The target is a putative stress-responsive alpha-beta barrel domain protein from Microthrix. Its site is a largely helical surface, bordered by a strand and a charged loop.

Target sequence: MFRHVLLMTVRPDARPAEVKGLVEALRGLPAQIPEILSYRVGEDLGLRDDNATLALVGEFADERAWRTYLAHPAHRAVVTEHVEPVVAARQSVQFIAD

Starting antibody Fv: VH: QVQLQESGPGLVKPSETLSLTCTVSGFSVSNYWMHWVRQAPGKGLEWLGVIDYGGIKYYNTPFTSRLTISVDTSKNQFSLKLSSVTAADTAVYYCARQSEGAFDHWGQGTLVTVSS VL: EIVLTQSPDFQSVTPKEKVTITCRASQSVKYNLHWYQQKPDQSPKLLIKHATTLESGIPSRFSGSGSGTDFTLTINSLEAEDAATYYCQQPNGGQTTFGQGTKLEIK

The two are predicted to dock like this:
Amino acid sequence: MFRHVLLMTVRPDARPAEVKGLVEALRGLPAQIPEILSYRVGEDLGLRDDNATLALVGEFADERAWRTYLAHPAHRAVVTEHVEPVVAARQSVQFIAD
Amino acid sequence: QVQLQESGPGLVKPSETLSLTCTVSGFSVSNYWMHWVRQAPGKGLEWLGVIDYGGIKYYNTPFTSRLTISVDTSKNQFSLKLSSVTAADTAVYYCARQSEGAFDHWGQGTLVTVSS
Amino acid sequence: EIVLTQSPDFQSVTPKEKVTITCRASQSVKYNLHWYQQKPDQSPKLLIKHATTLESGIPSRFSGSGSGTDFTLTINSLEAEDAATYYCQQPNGGQTTFGQGTKLEIK
């Protein structure tokens, strides 16, 4: 199982509606992209001051499916309209786990 | 300190390929969206294309058949190739970094003249 | 494609005056509208991001307003060094567009 984890920190002046729009747009991707086997989007609970704002965890059959997801028009729309304008910092990892 | 610098030949013959490199320092090219923008003499800014931190490329529609953007993360560089150039491609070429949707740092620009 | 139309194309201005430049988008860009200043023979410089946020190091006489389709850059008490061309920009849809530019000259 190919897993993709992305942590996102929104810009300090991001508006609540922009953050809500980002979360909703990300959660809408599995319905549009069949290569997504599992996709969880969660906002940080605020348990520590230096945490990211939200995270996503995606599961794919293999690296090729993940690259198809990255290039998918629905994913590109969410990235250009929501992720890039709202997110100030991001960090990701891809790994294989049974 | 964030810096971007364009380099490449200042003169290119018609029908040949224009090739430019942007060398960056103070950040990793793989962490940002990196753009090429040009400006013909006396004209406005014209966006050419971008490579995102995942290696996905977006080109301005008129350039899709002629433009190639690539990245070399080991050298902290990204590059532009524009094929089949004409005099209309004479311009100052800028590389720029995108942060939070805005182009917060630009190179100095390099003039490329297309002339016989 | 989202077309950005600036107004005016050109303005002759006097120091200490208030100057207003507008940018109209052909469809909503929400707050994703940025302003740049380009002085002669220089690269563009970011002034205002996300419609209203002043970039670090930019004088407080610059401000931005608007959302959706109608945006304004204001220079309160113009200085001679503000003679430049100003561009609005939106990054939406992977198809970044710029306005055509507004040139300010000192009268």

Binder residues carry H: or L: for the heavy or light chain, target residues have no prefix, and numbering is sequential along each chain. At the start, the heavy chain meets helical residues R76, V79, T80 and E84 and reaches the strand at A88 and R90. The light chain covers T80, E81, P85 and loop residues R11, D13 and R15. All structures and outcomes here are computed predictions, unverified by measurement.

The first trial tries H:K57Y, and predicted binding holds about steady. The CDR-H2 lysine only grazes R76, and tyrosine finds no lasting contact, although H:Y53 gains a hydrogen bond to E84. Neither side chain at H:57 seems to contribute much, and the starting Fv remains the working design.

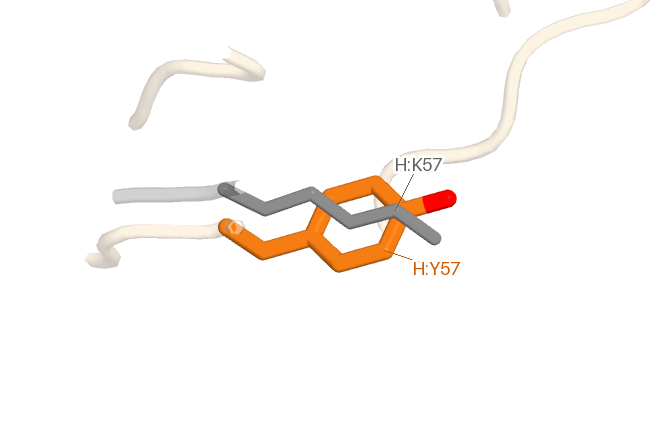
H:K57Y is shown with the old side chain gray and the new one orange; target residues, blue in close-ups, are too distant to appear here. Here and below, any dashes link polar atoms that lie close in one sampled model; a bond that most other predictions lack is treated as absent in the text.

If H:E100D/L:T53V is applied, binding is expected to fall steeply. H:E100 in CDR-H3 rests against R11 and A88, while L:T53 in CDR-L2 hydrogen-bonds to D13. Aspartate shortens the reach of the first, and valine removes the hydroxyl of the second. The variant cannot be placed reliably on the target, and either edit could be responsible.

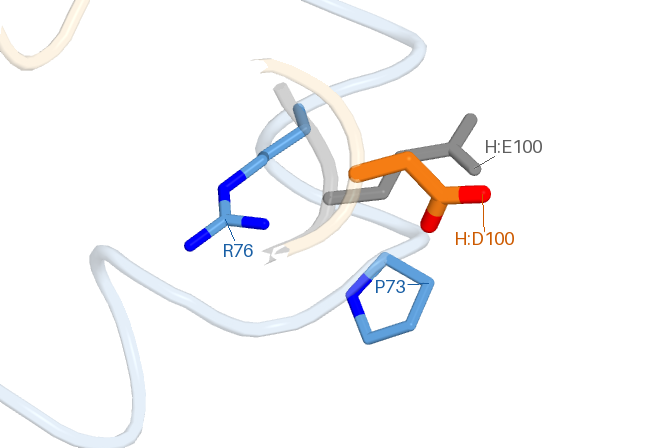
H:E100D is shown near P73 and R76, with the old binder overlaid on the new pose.

Introducing H:W33Y/H:E100K greatly lowers predicted affinity. The CDR-H1 tryptophan lies across V79, T80 and E84 and hydrogen-bonds to E84. Tyrosine offers a smaller ring, while lysine brings a positive charge to a position beside R11. Both are plausible costs, but they come together and leave no dependable pose to inspect.

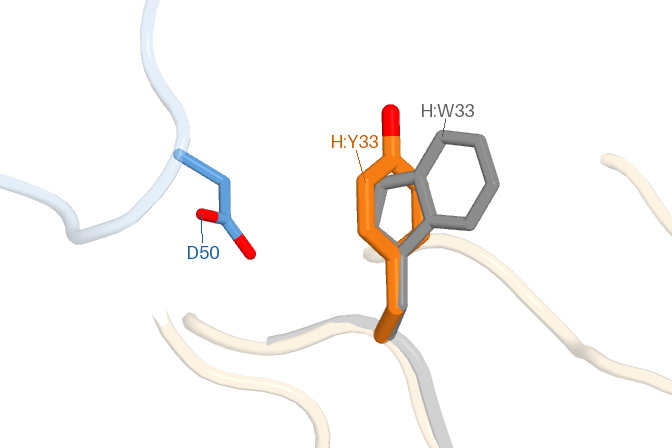
H:W33Y is shown near D50, with the old binder superposed on the new pose.

The binder with L:Y31E is predicted to bind far less avidly than the working design. This CDR-L1 tyrosine lies against R15. Glutamate could in principle pair with arginine, yet no convincing bound arrangement emerges, which suggests that opposite charge cannot replace the broad face of the ring.

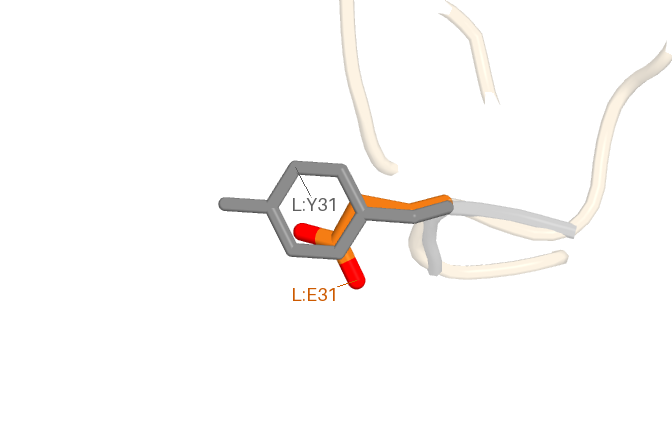
L:Y31E is shown with the old binder overlaid on the new pose and no target residue in range.

The next trial tries H:Q98N, and modelled binding drops. The CDR-H3 glutamine hydrogen-bonds to E84. Asparagine keeps the amide but is a methylene shorter, so it may fail to reach the carboxylate, though its placement is uncertain.

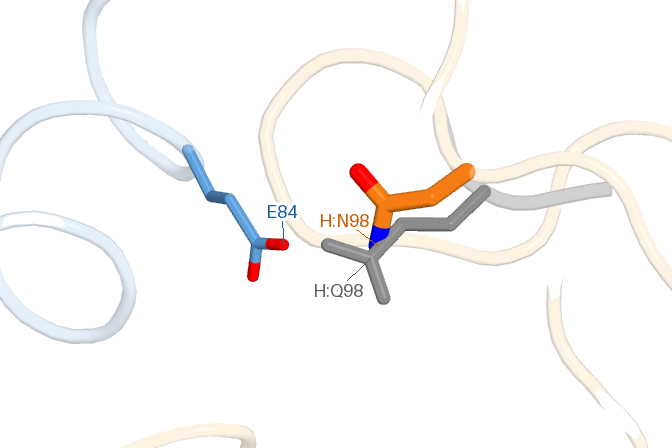
H:Q98N is shown with E84.

If H:W33P is applied, predicted binding goes down sharply, and the complex has no well-defined pose. Proline removes the indole that covers V79, T80 and E84, along with its hydrogen-bond donor. It also constrains the backbone and may distort CDR-H1, so the side chain need not account for the whole loss.

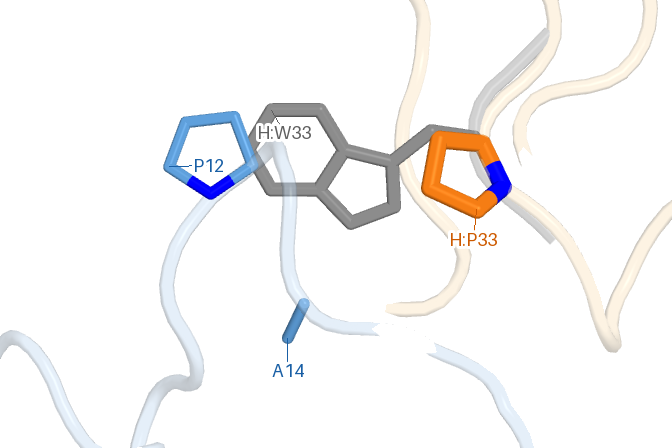
H:W33P is shown near P12 and A14, with the old binder laid over the new pose.

Introducing H:Y53F leaves predicted affinity about the same. Either ring at this CDR-H2 position leans on R90, so the hydroxyl appears dispensable in this setting. Elsewhere, H:Q98 settles against E84, and H:E100 and H:G101 gain backbone hydrogen bonds to it, while the bonds from H:W33 to E84 and L:G93 to T80 disappear. These shifts may cancel, and the edit is not kept.

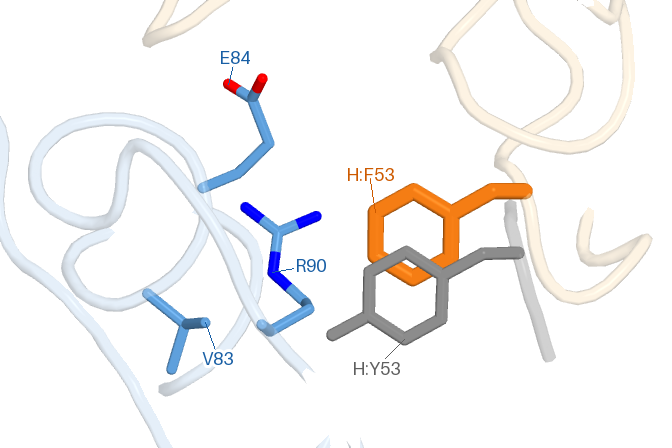
H:Y53F is shown with V83, E84 and R90.

The binder with L:Y31A is expected to bind much less avidly than the working design. Alanine strips away the ring that meets R15, and no reliable pose remains. Since neutral and acidic replacements both fare badly, lost aromatic surface is the simplest shared explanation.

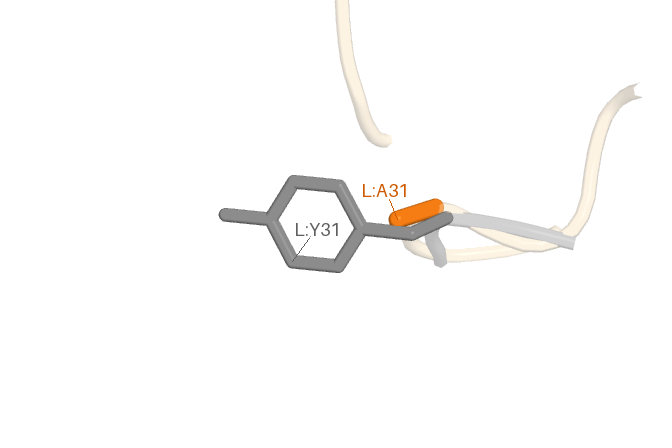
L:Y31A is shown with the old binder superposed on the new pose and no target residue nearby.

With H:G101Y, binding drops steeply in the model. This CDR-H3 glycine forms a hydrogen bond with E84, backbone to backbone. Such a close approach probably leaves little room for a ring, or needs a conformation that favors glycine. The variant's pose is too uncertain to tell which.

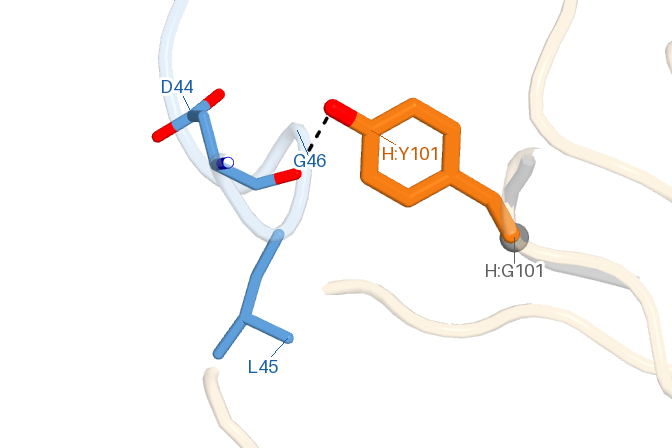
H:G101Y is shown near D44, L45 and G46, with the old binder overlaid on the new pose.

If H:Y53T/L:G94M is applied, binding is predicted to weaken greatly. Threonine removes the ring beside R90, while methionine adds bulk where the CDR-L3 glycine brushes T80. Lost packing, crowding or both may explain why no trustworthy pose is found. The working design is still the starting Fv.

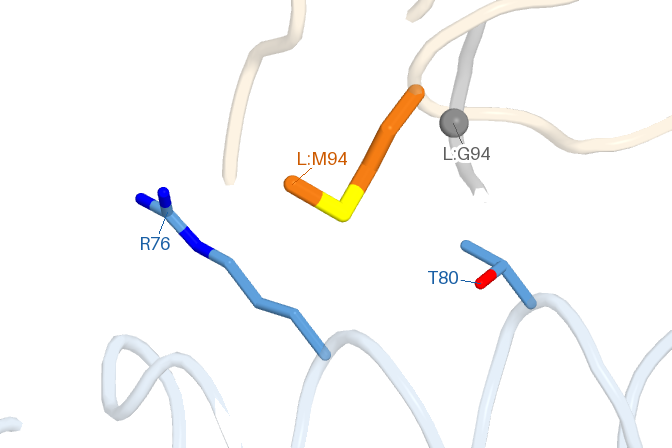
L:G94M is shown with R76 and T80.

Introducing H:G54D raises predicted affinity. The CDR-H2 glycine has no persistent contact, whereas aspartate forms a salt bridge with R76, and nearby H:D52 now does so too. H:G101 gains a backbone hydrogen bond to E84 as H:W33 loses its own bond to that residue. Charge pairing with the arginine is the likely benefit, and the edit joins the working design.

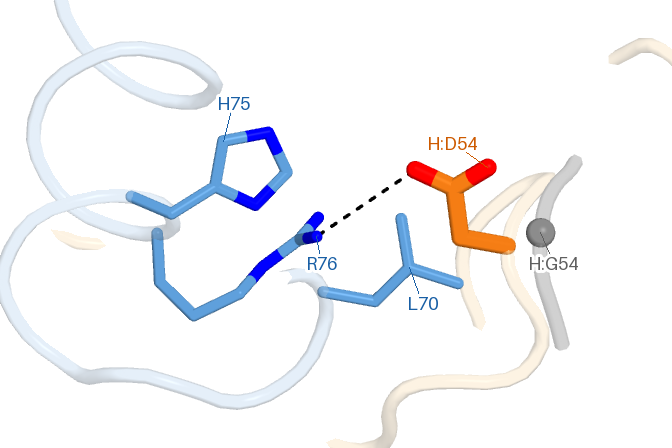
H:G54D is shown with L70, H75 and R76.

The binder with H:S99T/L:T96Y is predicted to bind far more avidly than the working design. In CDR-H3, threonine gives up serine's faint contact with E84. In CDR-L3, tyrosine just reaches T80 from a position that had no steady contact. Farther off, H:Y53 gains a hydrogen bond to E84 and H:D54 settles against L70, while the H:D52 salt bridge and the newly gained H:G101 bond are lost. These contacts do not readily explain so large a gain, and neither edit can be credited alone. Both are carried forward.

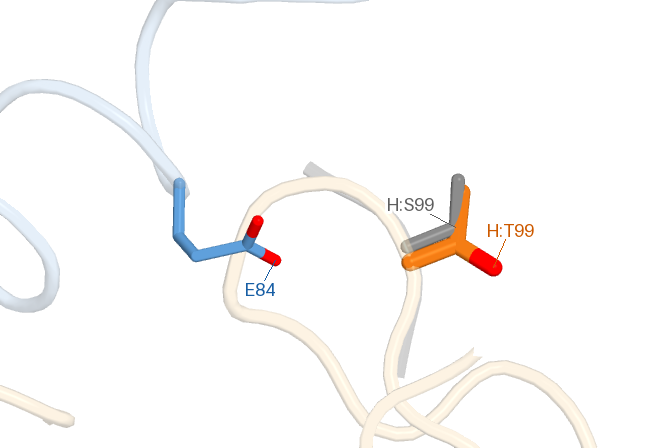
H:S99T is shown with E84.

The next trial tries H:W33A, and computed binding falls sharply. Alanine keeps none of the tryptophan's packing against V79, T80 and E84. The hydrogen bond from H:Y53 to E84 also goes, as does a backbone bond between L:H50 and R15. The indole's own hydrogen bond is already absent from the working design, so its value probably lies in its broad surface. Tryptophan stays.

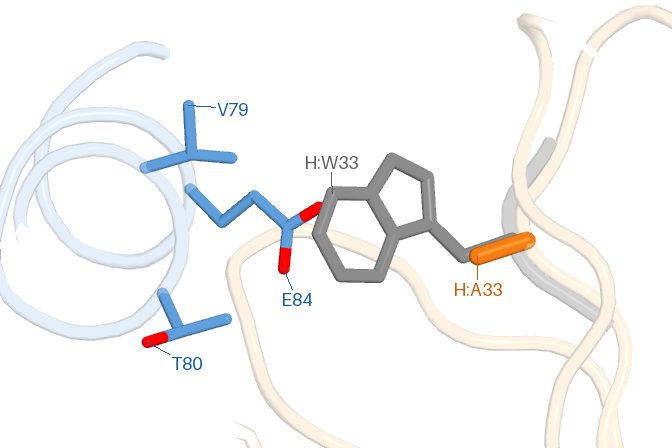
H:W33A is shown with V79, T80 and E84.

If H:E100Q/L:T52W is applied, binding is expected to go down. Glutamine stays against R11 and trades A88 for P85, but lacks the charge that complements arginine. In CDR-L2, tryptophan rests on R15 where threonine made a hydrogen bond. Either polar loss could matter, and the pair is set aside.

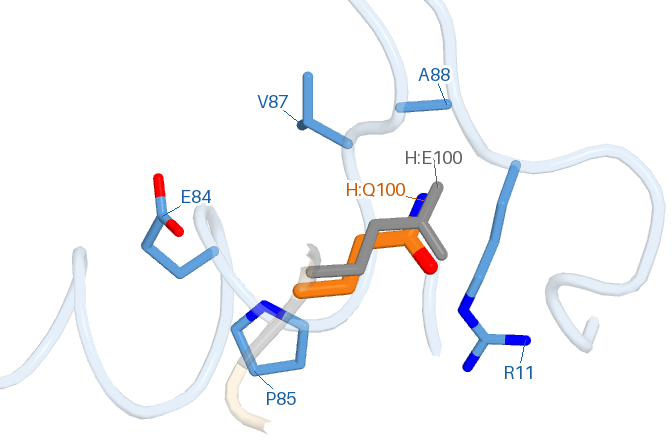
H:E100Q is shown with R11, P85, A88 and neighboring target residues.

Introducing H:I56V raises modelled affinity. The CDR-H2 isoleucine touches L70 and A71, while the smaller valine keeps only L70. It may fit more easily against the helix, although the contacts alone do not explain the gain. The edit is kept.

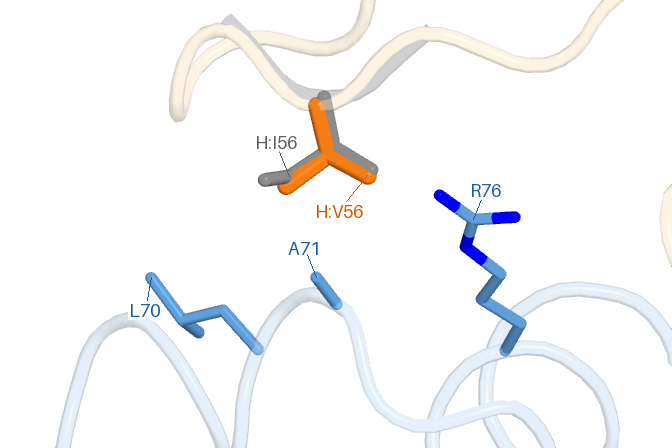
H:I56V is shown with L70, A71 and R76.

The highest-ranked design of the series carries H:G54D/H:I56V/H:S99T/L:T96Y. It is predicted to bind far better than the start, with a confidently modelled interface.

Final sequence: VH: QVQLQESGPGLVKPSETLSLTCTVSGFSVSNYWMHWVRQAPGKGLEWLGVIDYDGVKYYNTPFTSRLTISVDTSKNQFSLKLSSVTAADTAVYYCARQTEGAFDHWGQGTLVTVSS VL: EIVLTQSPDFQSVTPKEKVTITCRASQSVKYNLHWYQQKPDQSPKLLIKHATTLESGIPSRFSGSGSGTDFTLTINSLEAEDAATYYCQQPNGGQYTFGQGTKLEIK

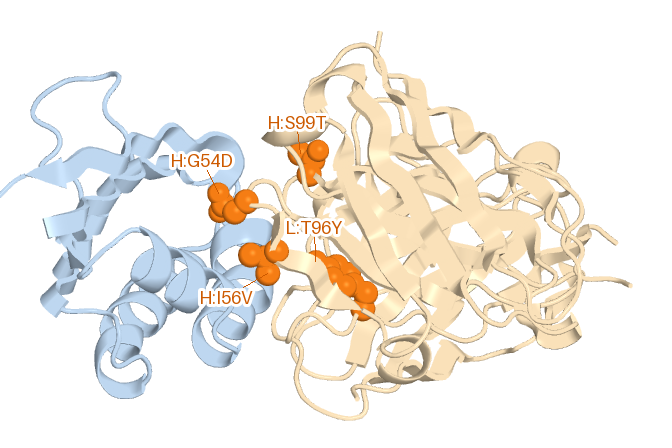
The final complex is shown with the target pale blue, the binder pale orange and the side chains that differ from the start as orange spheres.

The predictions favor a binder centered on the helical stretch from V79 to P85, with tryptophan at H:33 for coverage and glutamine at H:98 to reach E84. Glycine suits H:101, and the backbones of L:G93 and L:G94 hydrogen-bond to T80. The flanking arginines appear to prefer aromatic partners: tyrosine at L:31 for R15, and tyrosine or phenylalanine at H:53 for R90.

Near L70 and R76, the predictions favor aspartate at H:54 and a compact valine at H:56, although the final model shows the aspartate against L70 without its earlier salt bridge. H:T99 and L:Y96 are favored as a pair. Along the charged loop, glutamate at H:100 and hydroxyl groups at L:52 and L:53 seem worth keeping, on the evidence of combined edits only. The clearest changes to avoid are shrinking H:W33, removing the ring of L:Y31, shortening H:Q98 and putting bulk at H:G101.